# Fitting a nanobody to the ferric uptake regulation protein

How do you grip a surface where greasy side chains sit among charges of both signs? This site on the ferric uptake regulation protein offers helices bearing aromatic, aliphatic and charged residues, beside strands with a polar backbone. A nanobody must cover the nonpolar parts without stranding the polar ones. All structures and binding outcomes here come from computation, not measurement.

Target: MASKLELICQAANIKMTPQRKVIAEVISNSSDHPDVEEIYKRANLIDPNISLATVYRTVSLLELHNLLKKLEIGDGKARYEANYSNARHHHHLIDVDSGEILEFADEELEQLKEKIAKKLGYELTDHRLELYGKKIKPE

Starting nanobody: QVQLQESGGGLVQPGGSLRLSCAASGSISGAFAVGWYRQAPGKQREPVAISFRGGETEYAEPVKGRFTISRDNAQNKVYLQMNSLKPEDTAVYYCWLDRDPSFRSSWGQGTQVTVSS

Predicted structure:
């Protein structure tokens, strides 16, 4: 069964070699925003012939076609997530101590952003929001 | 860390051409990739053109057929030839280099390109 990212790549007319299919599957199944080395380790377990260079070129190609988001937040290493075609409004909170990235979405936040833009006389066409914080210690 | 300095930006009419140049302070021949990103006002920075080690090039769809990336490994320079420019190409253009995945990317300071009638 083809991964969701592979199907989107095929619809975008990207040539999906066997190695690209494995890399797409790895990214599609990852919810932890892996960097290139993590993607490589996971892909190499499936197909030992996949090299780090192949993974790097594949994620770069997919970013170029706007099918991946490259996250350059916090720790200096680029991390990746699939960029599905739906207008998905999600954002990231970065744990300043651990570097962990948490994904969140909130409909009231999206409405507030548009409301503010309209009050200023603008139609909102794009946004970028990252939150930085520390974990609240449990009692 | 390799230092990158762009030049060649400016104001141009629609349909015009510009050639961007990026000078690197160190070797670019061993890098995994070199290339160009751009950022329009109020937009996220996006990739434009990438030249991979080994000579393969890739382009973002809006610029295919109009832009050409090239490099001079001996002089450690990267170029972006921009033809048939459109108002939507207006952005700050950044030279970019990835030595390998273990290192932070190197970024230039950017050069403004404005396409206006």
């Amino acid at each position: 069964m083809a991964s969701k990212l592979e199907l989107i790549c095929q619809a975008a007319n990207i040539k999906m070699t066997p190695q690209r299919k494995v890399i797409a599957e790895v990214i599609s199944n990852s919810s932890d925003h892996p960097d290139v080395e993590e993607i490589y380790k996971r892909a190499n377990l499936i197909d030992p012939n996949i090299s780090l260079a192949t993974v790097y070129r594949t994620v770069s190609l997919l970013e170029l076609h706007n099918l991946l988001k490259k996250l350059e937040i916090g720790d200096g290493k680029a991390r990746y997530e699939a960029n599905y075609s739906n207008a998905r409004h999600h954002h990231h909170l970065i744990d300043v101590d651990s570097g962990e990235i948490l994904e969140f979405a909130d409909e009231e936040l999206e409405q507030l952003k548009e409301k503010i833009a309209k009050k200023l006389g603008y139609e909102l066409t794009d946004h970028r929001l990252e939150l930085y914080g520390k974990k609240i210690k449990p009692e | 860390q390799v230092q990158l300095q762009e030049s060649g930006g400016g104001l141009v009419q629609p349909g015009g051409s510009l050639r961007l140049s990026c000078a690197a302070s160190g070797s670019i021949s061993g890098a995994f990739a070199v290339g160009w990103y751009r950022q329009a006002p109020g937009k996220q920075r996006e990739p434009v053109a990438i030249s991979f080690r080994g000579g393969e090039t890739e382009y973002a769809e809006p610029v295919k057929g109009r832009f050409t990336i090239s490099r001079d490994n001996a002089q450690n320079k990267v170029y972006l030839q921009m033809n048939s420019l459109k108002p939507e190409d207006t952005a700050v253009y950044y030279c970019w280099l990835d030595r390998d995945p273990s290192f932070r990317s190197s970024w230039g300071q950017g050069t403004q390109v404005t396409v206006s009638s």

Numbering runs sequentially along each chain, not by an antibody scheme. Edits are always to the binder and are compared with the current lead, initially the starting design.

## Round 1: R104N

Problem: R104 in CDR3 only grazes target G74, D75 and G76. Would a shorter, neutral amide fit better?

Solution: The variant is inferior by the score and is dropped. It has no reliable pose, and arginine's faint contacts do not explain why.

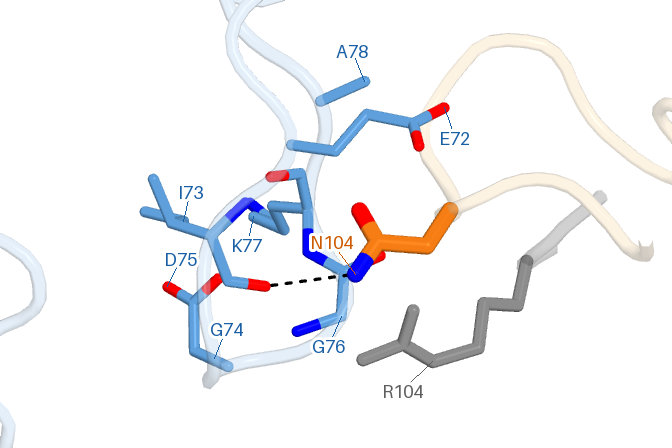
R104N beside target E72 through A78, with the old side chain gray, the new one orange and target residues blue. Each close-up shows one of several predicted models, with close polar atoms joined by dashes; some don't hold up in repeat predictions, and the text doesn't count them.

## Round 2: F52M/P101V

Problem: F52 in CDR2 rests on target R57 and S60, and P101 in CDR3 on target V36 and L52. Can other hydrophobic residues substitute?

Solution: The pair is predicted to destabilize the complex greatly and is discarded. No dependable pose emerges. Losing either the flat aromatic face or proline's rigidity could be responsible.

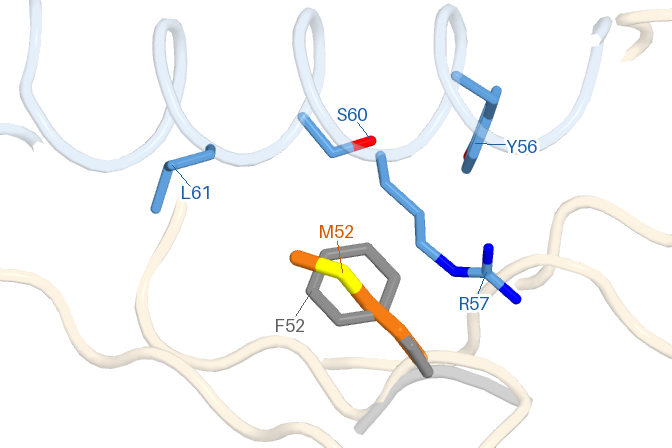
F52M with target Y56, R57, S60 and L61.

## Round 3: Y59T/S102P/S105R

Problem: Y59 in CDR2 skims target L64 and H65. In CDR3, S102 hydrogen-bonds to target E37, and S105 brushes target K70 and E72. What if all three change?

Solution: The modelled interaction gets stronger, making this the current lead. T59 stays peripheral, P102 packs against target K77, and R105 lies near the like-charged target K70. Binder F103 gains target L52, while binder I50 loses target L64. Repacking may explain the gain, but no edit can be singled out.

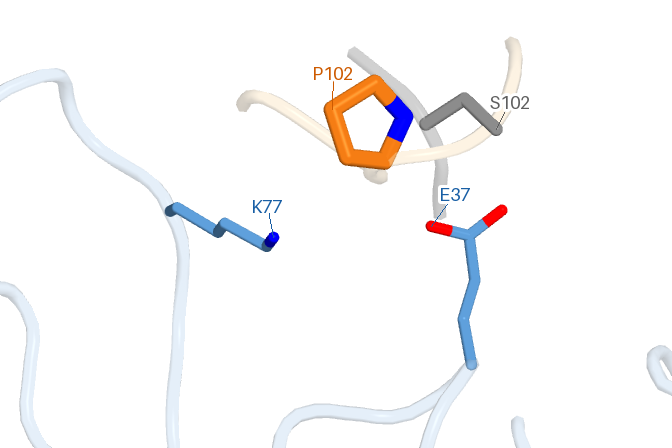
S102P with target E37 and K77.

## Round 4: T59Y/F103I

Problem: T59 hardly reaches target L64 and H65, whereas F103 in CDR3 nestles against target V36, L52 and Y56. What follows from restoring tyrosine and trying isoleucine?

Solution: By the score this is inferior, so neither edit stays. Y59 remains marginal, and I103 merely grazes target E37 and G76. The lost hydrophobic packing is the likelier cause.

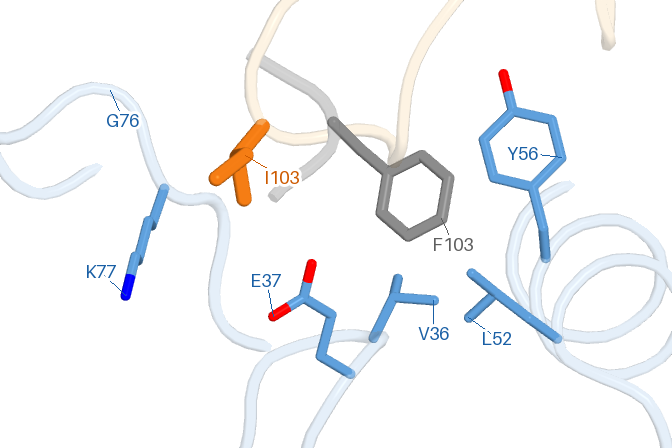
F103I with target V36, E37, L52, Y56, G76 and K77.

## Round 5: F32K/F52I/D98S

Problem: F32 in CDR1 covers target A53 and Y56, F52 covers target Y56, R57 and S60, and D98 in CDR3 hydrogen-bonds to that same tyrosine. How do lysine, isoleucine and serine compare?

Solution: The modelled interaction gets much weaker, and the current lead stands. The pose is uncertain, plausibly because three partners of target Y56 change together.

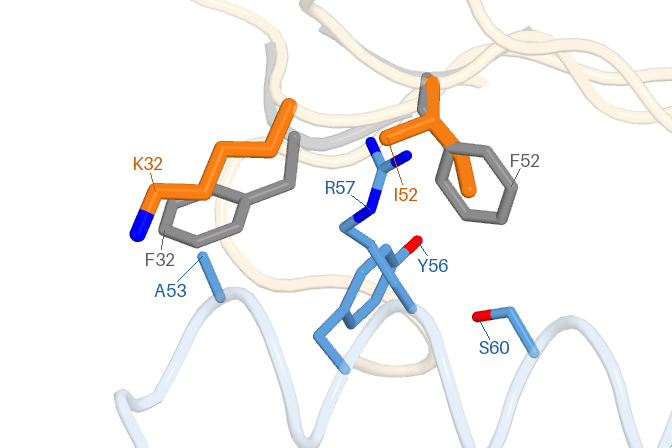
F52I/F32K laid onto the earlier pose, with target A53, Y56, R57 and S60.

## Round 6: P102D

Problem: P102 leans on target K77. Could aspartate pair with that lysine?

Solution: This edit is predicted to destabilize the complex and is set aside. D102 scarcely reaches the lysine, so packing appears to be lost with no salt bridge in return.

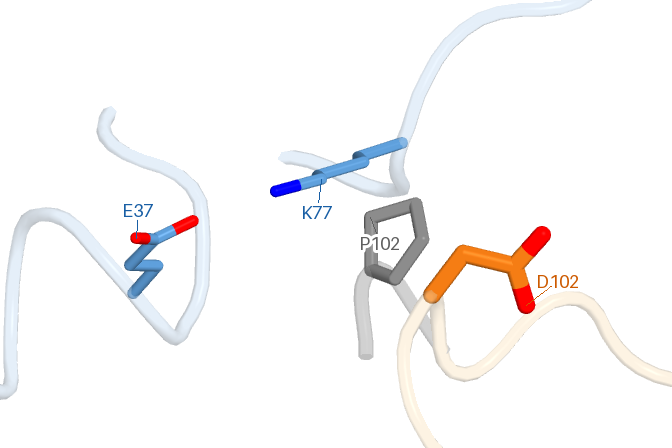
P102D with target E37 and K77.

## Round 7: P102S/R104N

Problem: P102 still packs on target K77, and R104 skims target D75 and G76. What do two small polar residues do here?

Solution: The pair is superior by the score and becomes the current lead. The pose shifts, and S102 makes a backbone-to-backbone hydrogen bond with target A78. N104 packs on target E72 and G76 and hydrogen-bonds to the backbones of target I73 and G76. Binder D98 gains a salt bridge to target K70, while binder F103 leaves target L52 and Y56.

Serine restores the backbone NH that proline lacks, which may help CDR3 align with the strands. Round 1 also had S102 and N104, so their value apparently depends on T59, R105 or both.

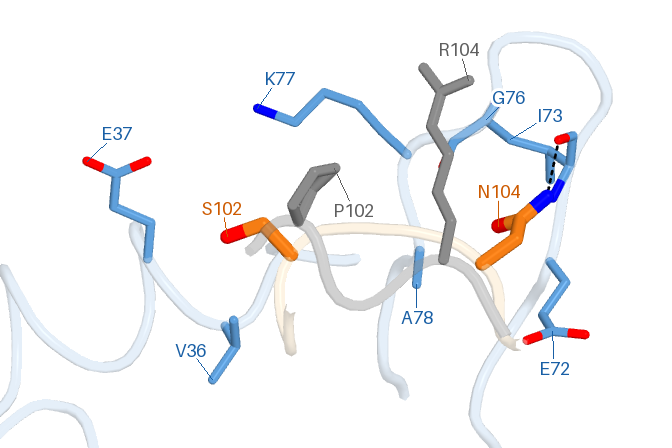
R104N/P102S, the old binder laid onto the new pose, with target E37, E72, I73, G76 and A78.

## Round 8: D98A/R105F

Problem: D98 engages target Y56 and K70. R105 now forms a salt bridge with target E63, packs on target K70 and bonds through its backbone to target E72. Can nonpolar residues serve instead?

Solution: A large destabilization of the complex is predicted, and both edits are dropped. No trustworthy pose remains, probably because neither replacement can form a salt bridge.

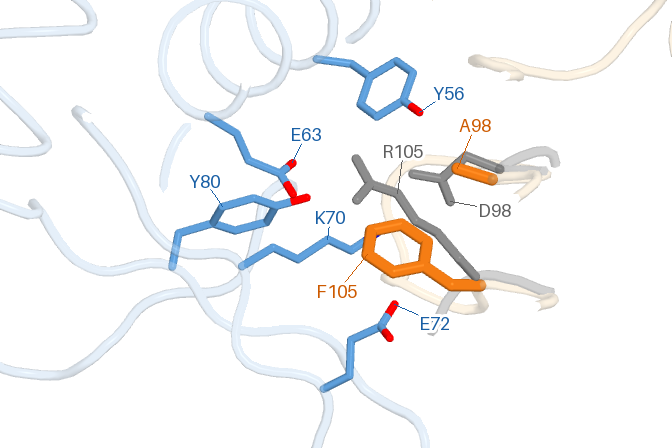
R105F/D98A laid onto the earlier pose, with target Y56, E63, K70, E72 and Y80.

## Round 9: A33L/F52M/S102P

Problem: A33 in CDR1 touches target Y56, F52 lies on target R57 and S60, and S102 pairs with target A78. Does the site welcome leucine, methionine and proline?

Solution: The variant is far inferior by the score and is not kept. Its placement is unresolved. Proline was tolerated earlier but may disrupt the newer backbone pairing; crowding by leucine or losing the aromatic ring could also matter.

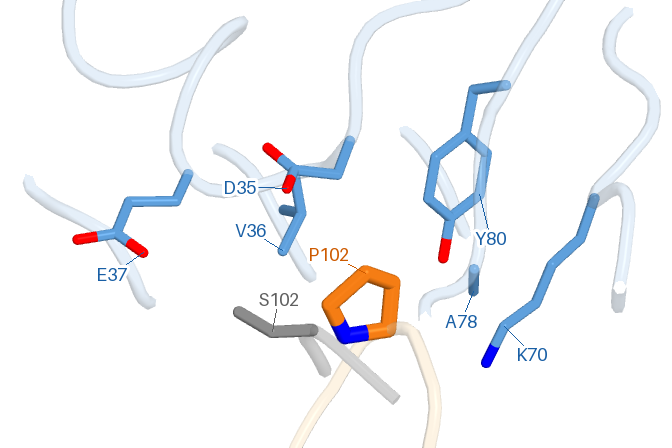
S102P laid onto the earlier pose, with target V36, E37, K70 and A78.

## Round 10: F103S/N104R/R105A

Problem: F103 contacts target K70 and K77, N104 binds target I73 and G76, and R105 pairs with target E63. Can the arginine move back one place, flanked by small residues?

Solution: The modelled interaction becomes far weaker, leaving the current lead unchanged. No convincing pose is found, perhaps because packing, amide bonding and a charge pair are disturbed at once.

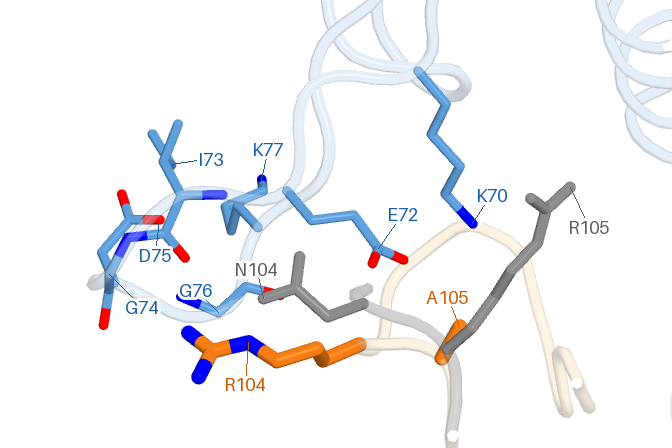
N104R/R105A laid onto the earlier pose, with target K70 and E72 through K77.

## Round 11: S102I/F103Q/N104D

Problem: S102, F103 and N104 line the target strands, contacting A78, K77 and G76 respectively. Since many of their bonds use backbone atoms, are the side chains interchangeable?

Solution: These edits are predicted to destabilize the complex severely and are abandoned. All three residues only brush the target, and binder D98 and R105 lose their salt bridges. Aspartate lacks asparagine's side-chain donor, which may contribute.

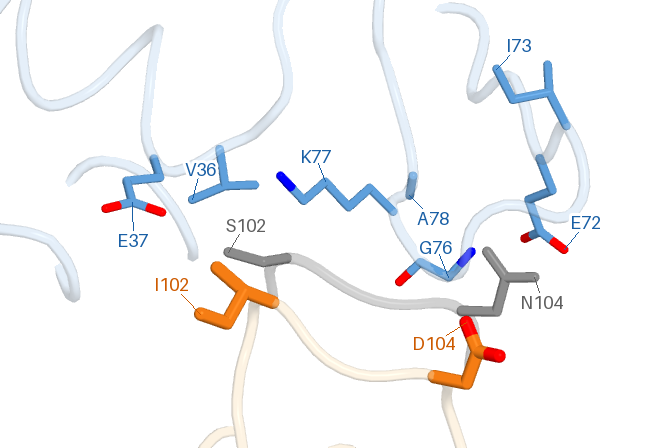
N104D/S102I with target E37, E72, I73, G76 and A78.

## Round 12: F52P/N104H/R105N

Problem: F52 sits against target R57 and S60, N104 against target E72 and G76, and R105 against target E63 and K70. What about proline, histidine and asparagine?

Solution: This combination proves greatly inferior by the score and goes no further. With no credible pose, the cause is unclear, though both helix packing and strand contacts may suffer.

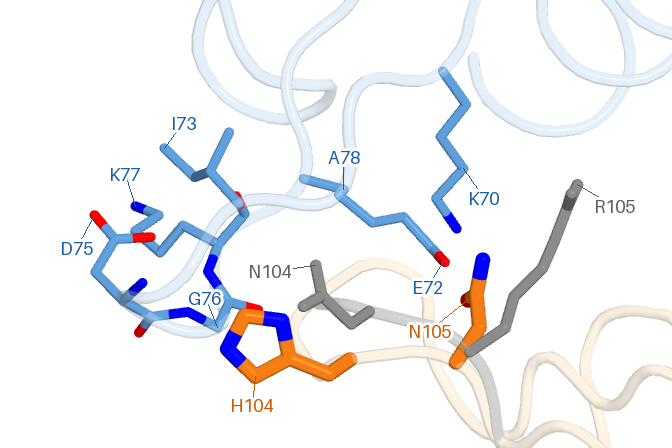
N104H/R105N laid onto the earlier pose, with target K70, E72, I73 and G76.

## Round 13: F32W

Problem: F32 now packs only on target Y56. Is there room for a larger ring?

Solution: Tryptophan is predicted to stabilize the complex and joins the current lead. W32 spans target L52, A53 and Y56, and binder F52 regains target Y56, although binder F103 loses its backbone bond to target K70. The broader ring probably buries more nonpolar surface.

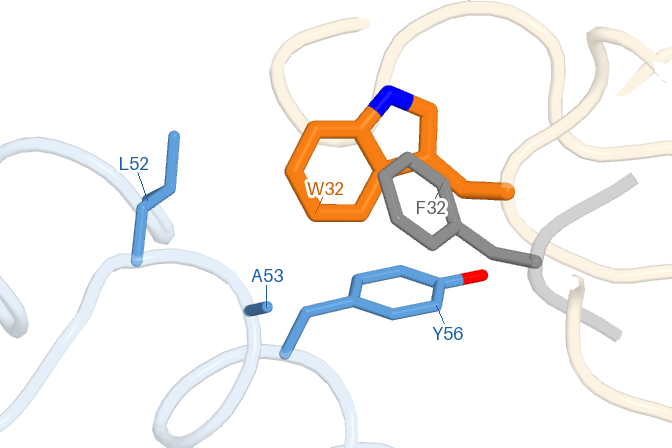
F32W with target L52, A53 and Y56.

## Round 14: P101I

Problem: P101 rests on target V36 and Y56. How does a bulkier, branched residue fare?

Solution: The modelled interaction weakens, so proline stays. I101 adds target L52, but binder D98 loses its salt bridge and binder F103 leaves target K77. Proline's role may be to hold the loop's shape.

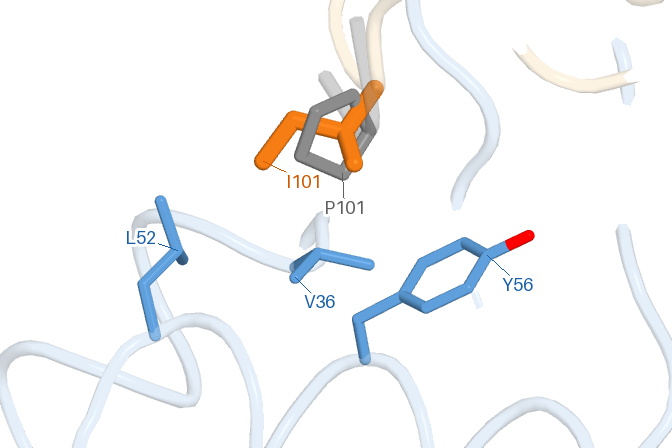
P101I with target V36, L52 and Y56.

## Round 15: R105H

Problem: R105 pairs with target E63 and bonds to target E72, yet lies beside the positive target K70. Would mostly neutral histidine suit this spot?

Solution: It is far inferior by the score, and arginine is retained. H105 just grazes target K70, and binder D98's salt bridge disappears too. Arginine's reach and charge seem to outweigh any repulsion.

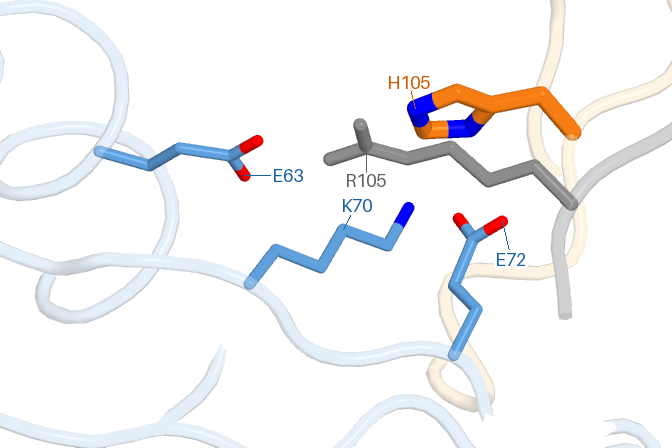
R105H with target E63, K70 and E72.

## What this target wants

The best design, from round 13, carries F32W/Y59T/R104N/S105R. It is far superior to the start by the score, with a confidently predicted interface.

Final nanobody: QVQLQESGGGLVQPGGSLRLSCAASGSISGAWAVGWYRQAPGKQREPVAISFRGGETETAEPVKGRFTISRDNAQNKVYLQMNSLKPEDTAVYYCWLDRDPSFNRSWGQGTQVTVSS

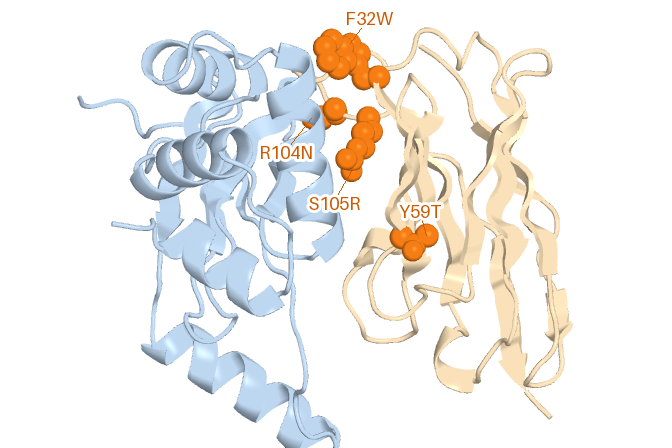
The whole final complex, target pale blue and binder pale orange, with side chains that differ from the start as orange spheres.

On the helices, the predictions favor surrounding target Y56 with a broad aromatic at binder position 32 and proline at 101. Binder A33 and F52 complete this patch, though neither was edited alone.

Along the strands, they favor binder S102, F103 and N104 for backbone pairing and packing, together with two salt bridges: binder D98 to target K70, and binder R105 to target E63. Arginine at 105 has the clearest individual support.

They disfavor shortening or neutralizing that arginine, stripping aromatic rings from the interface, and adding hydrophobic contact at the expense of CDR3's polar bonds.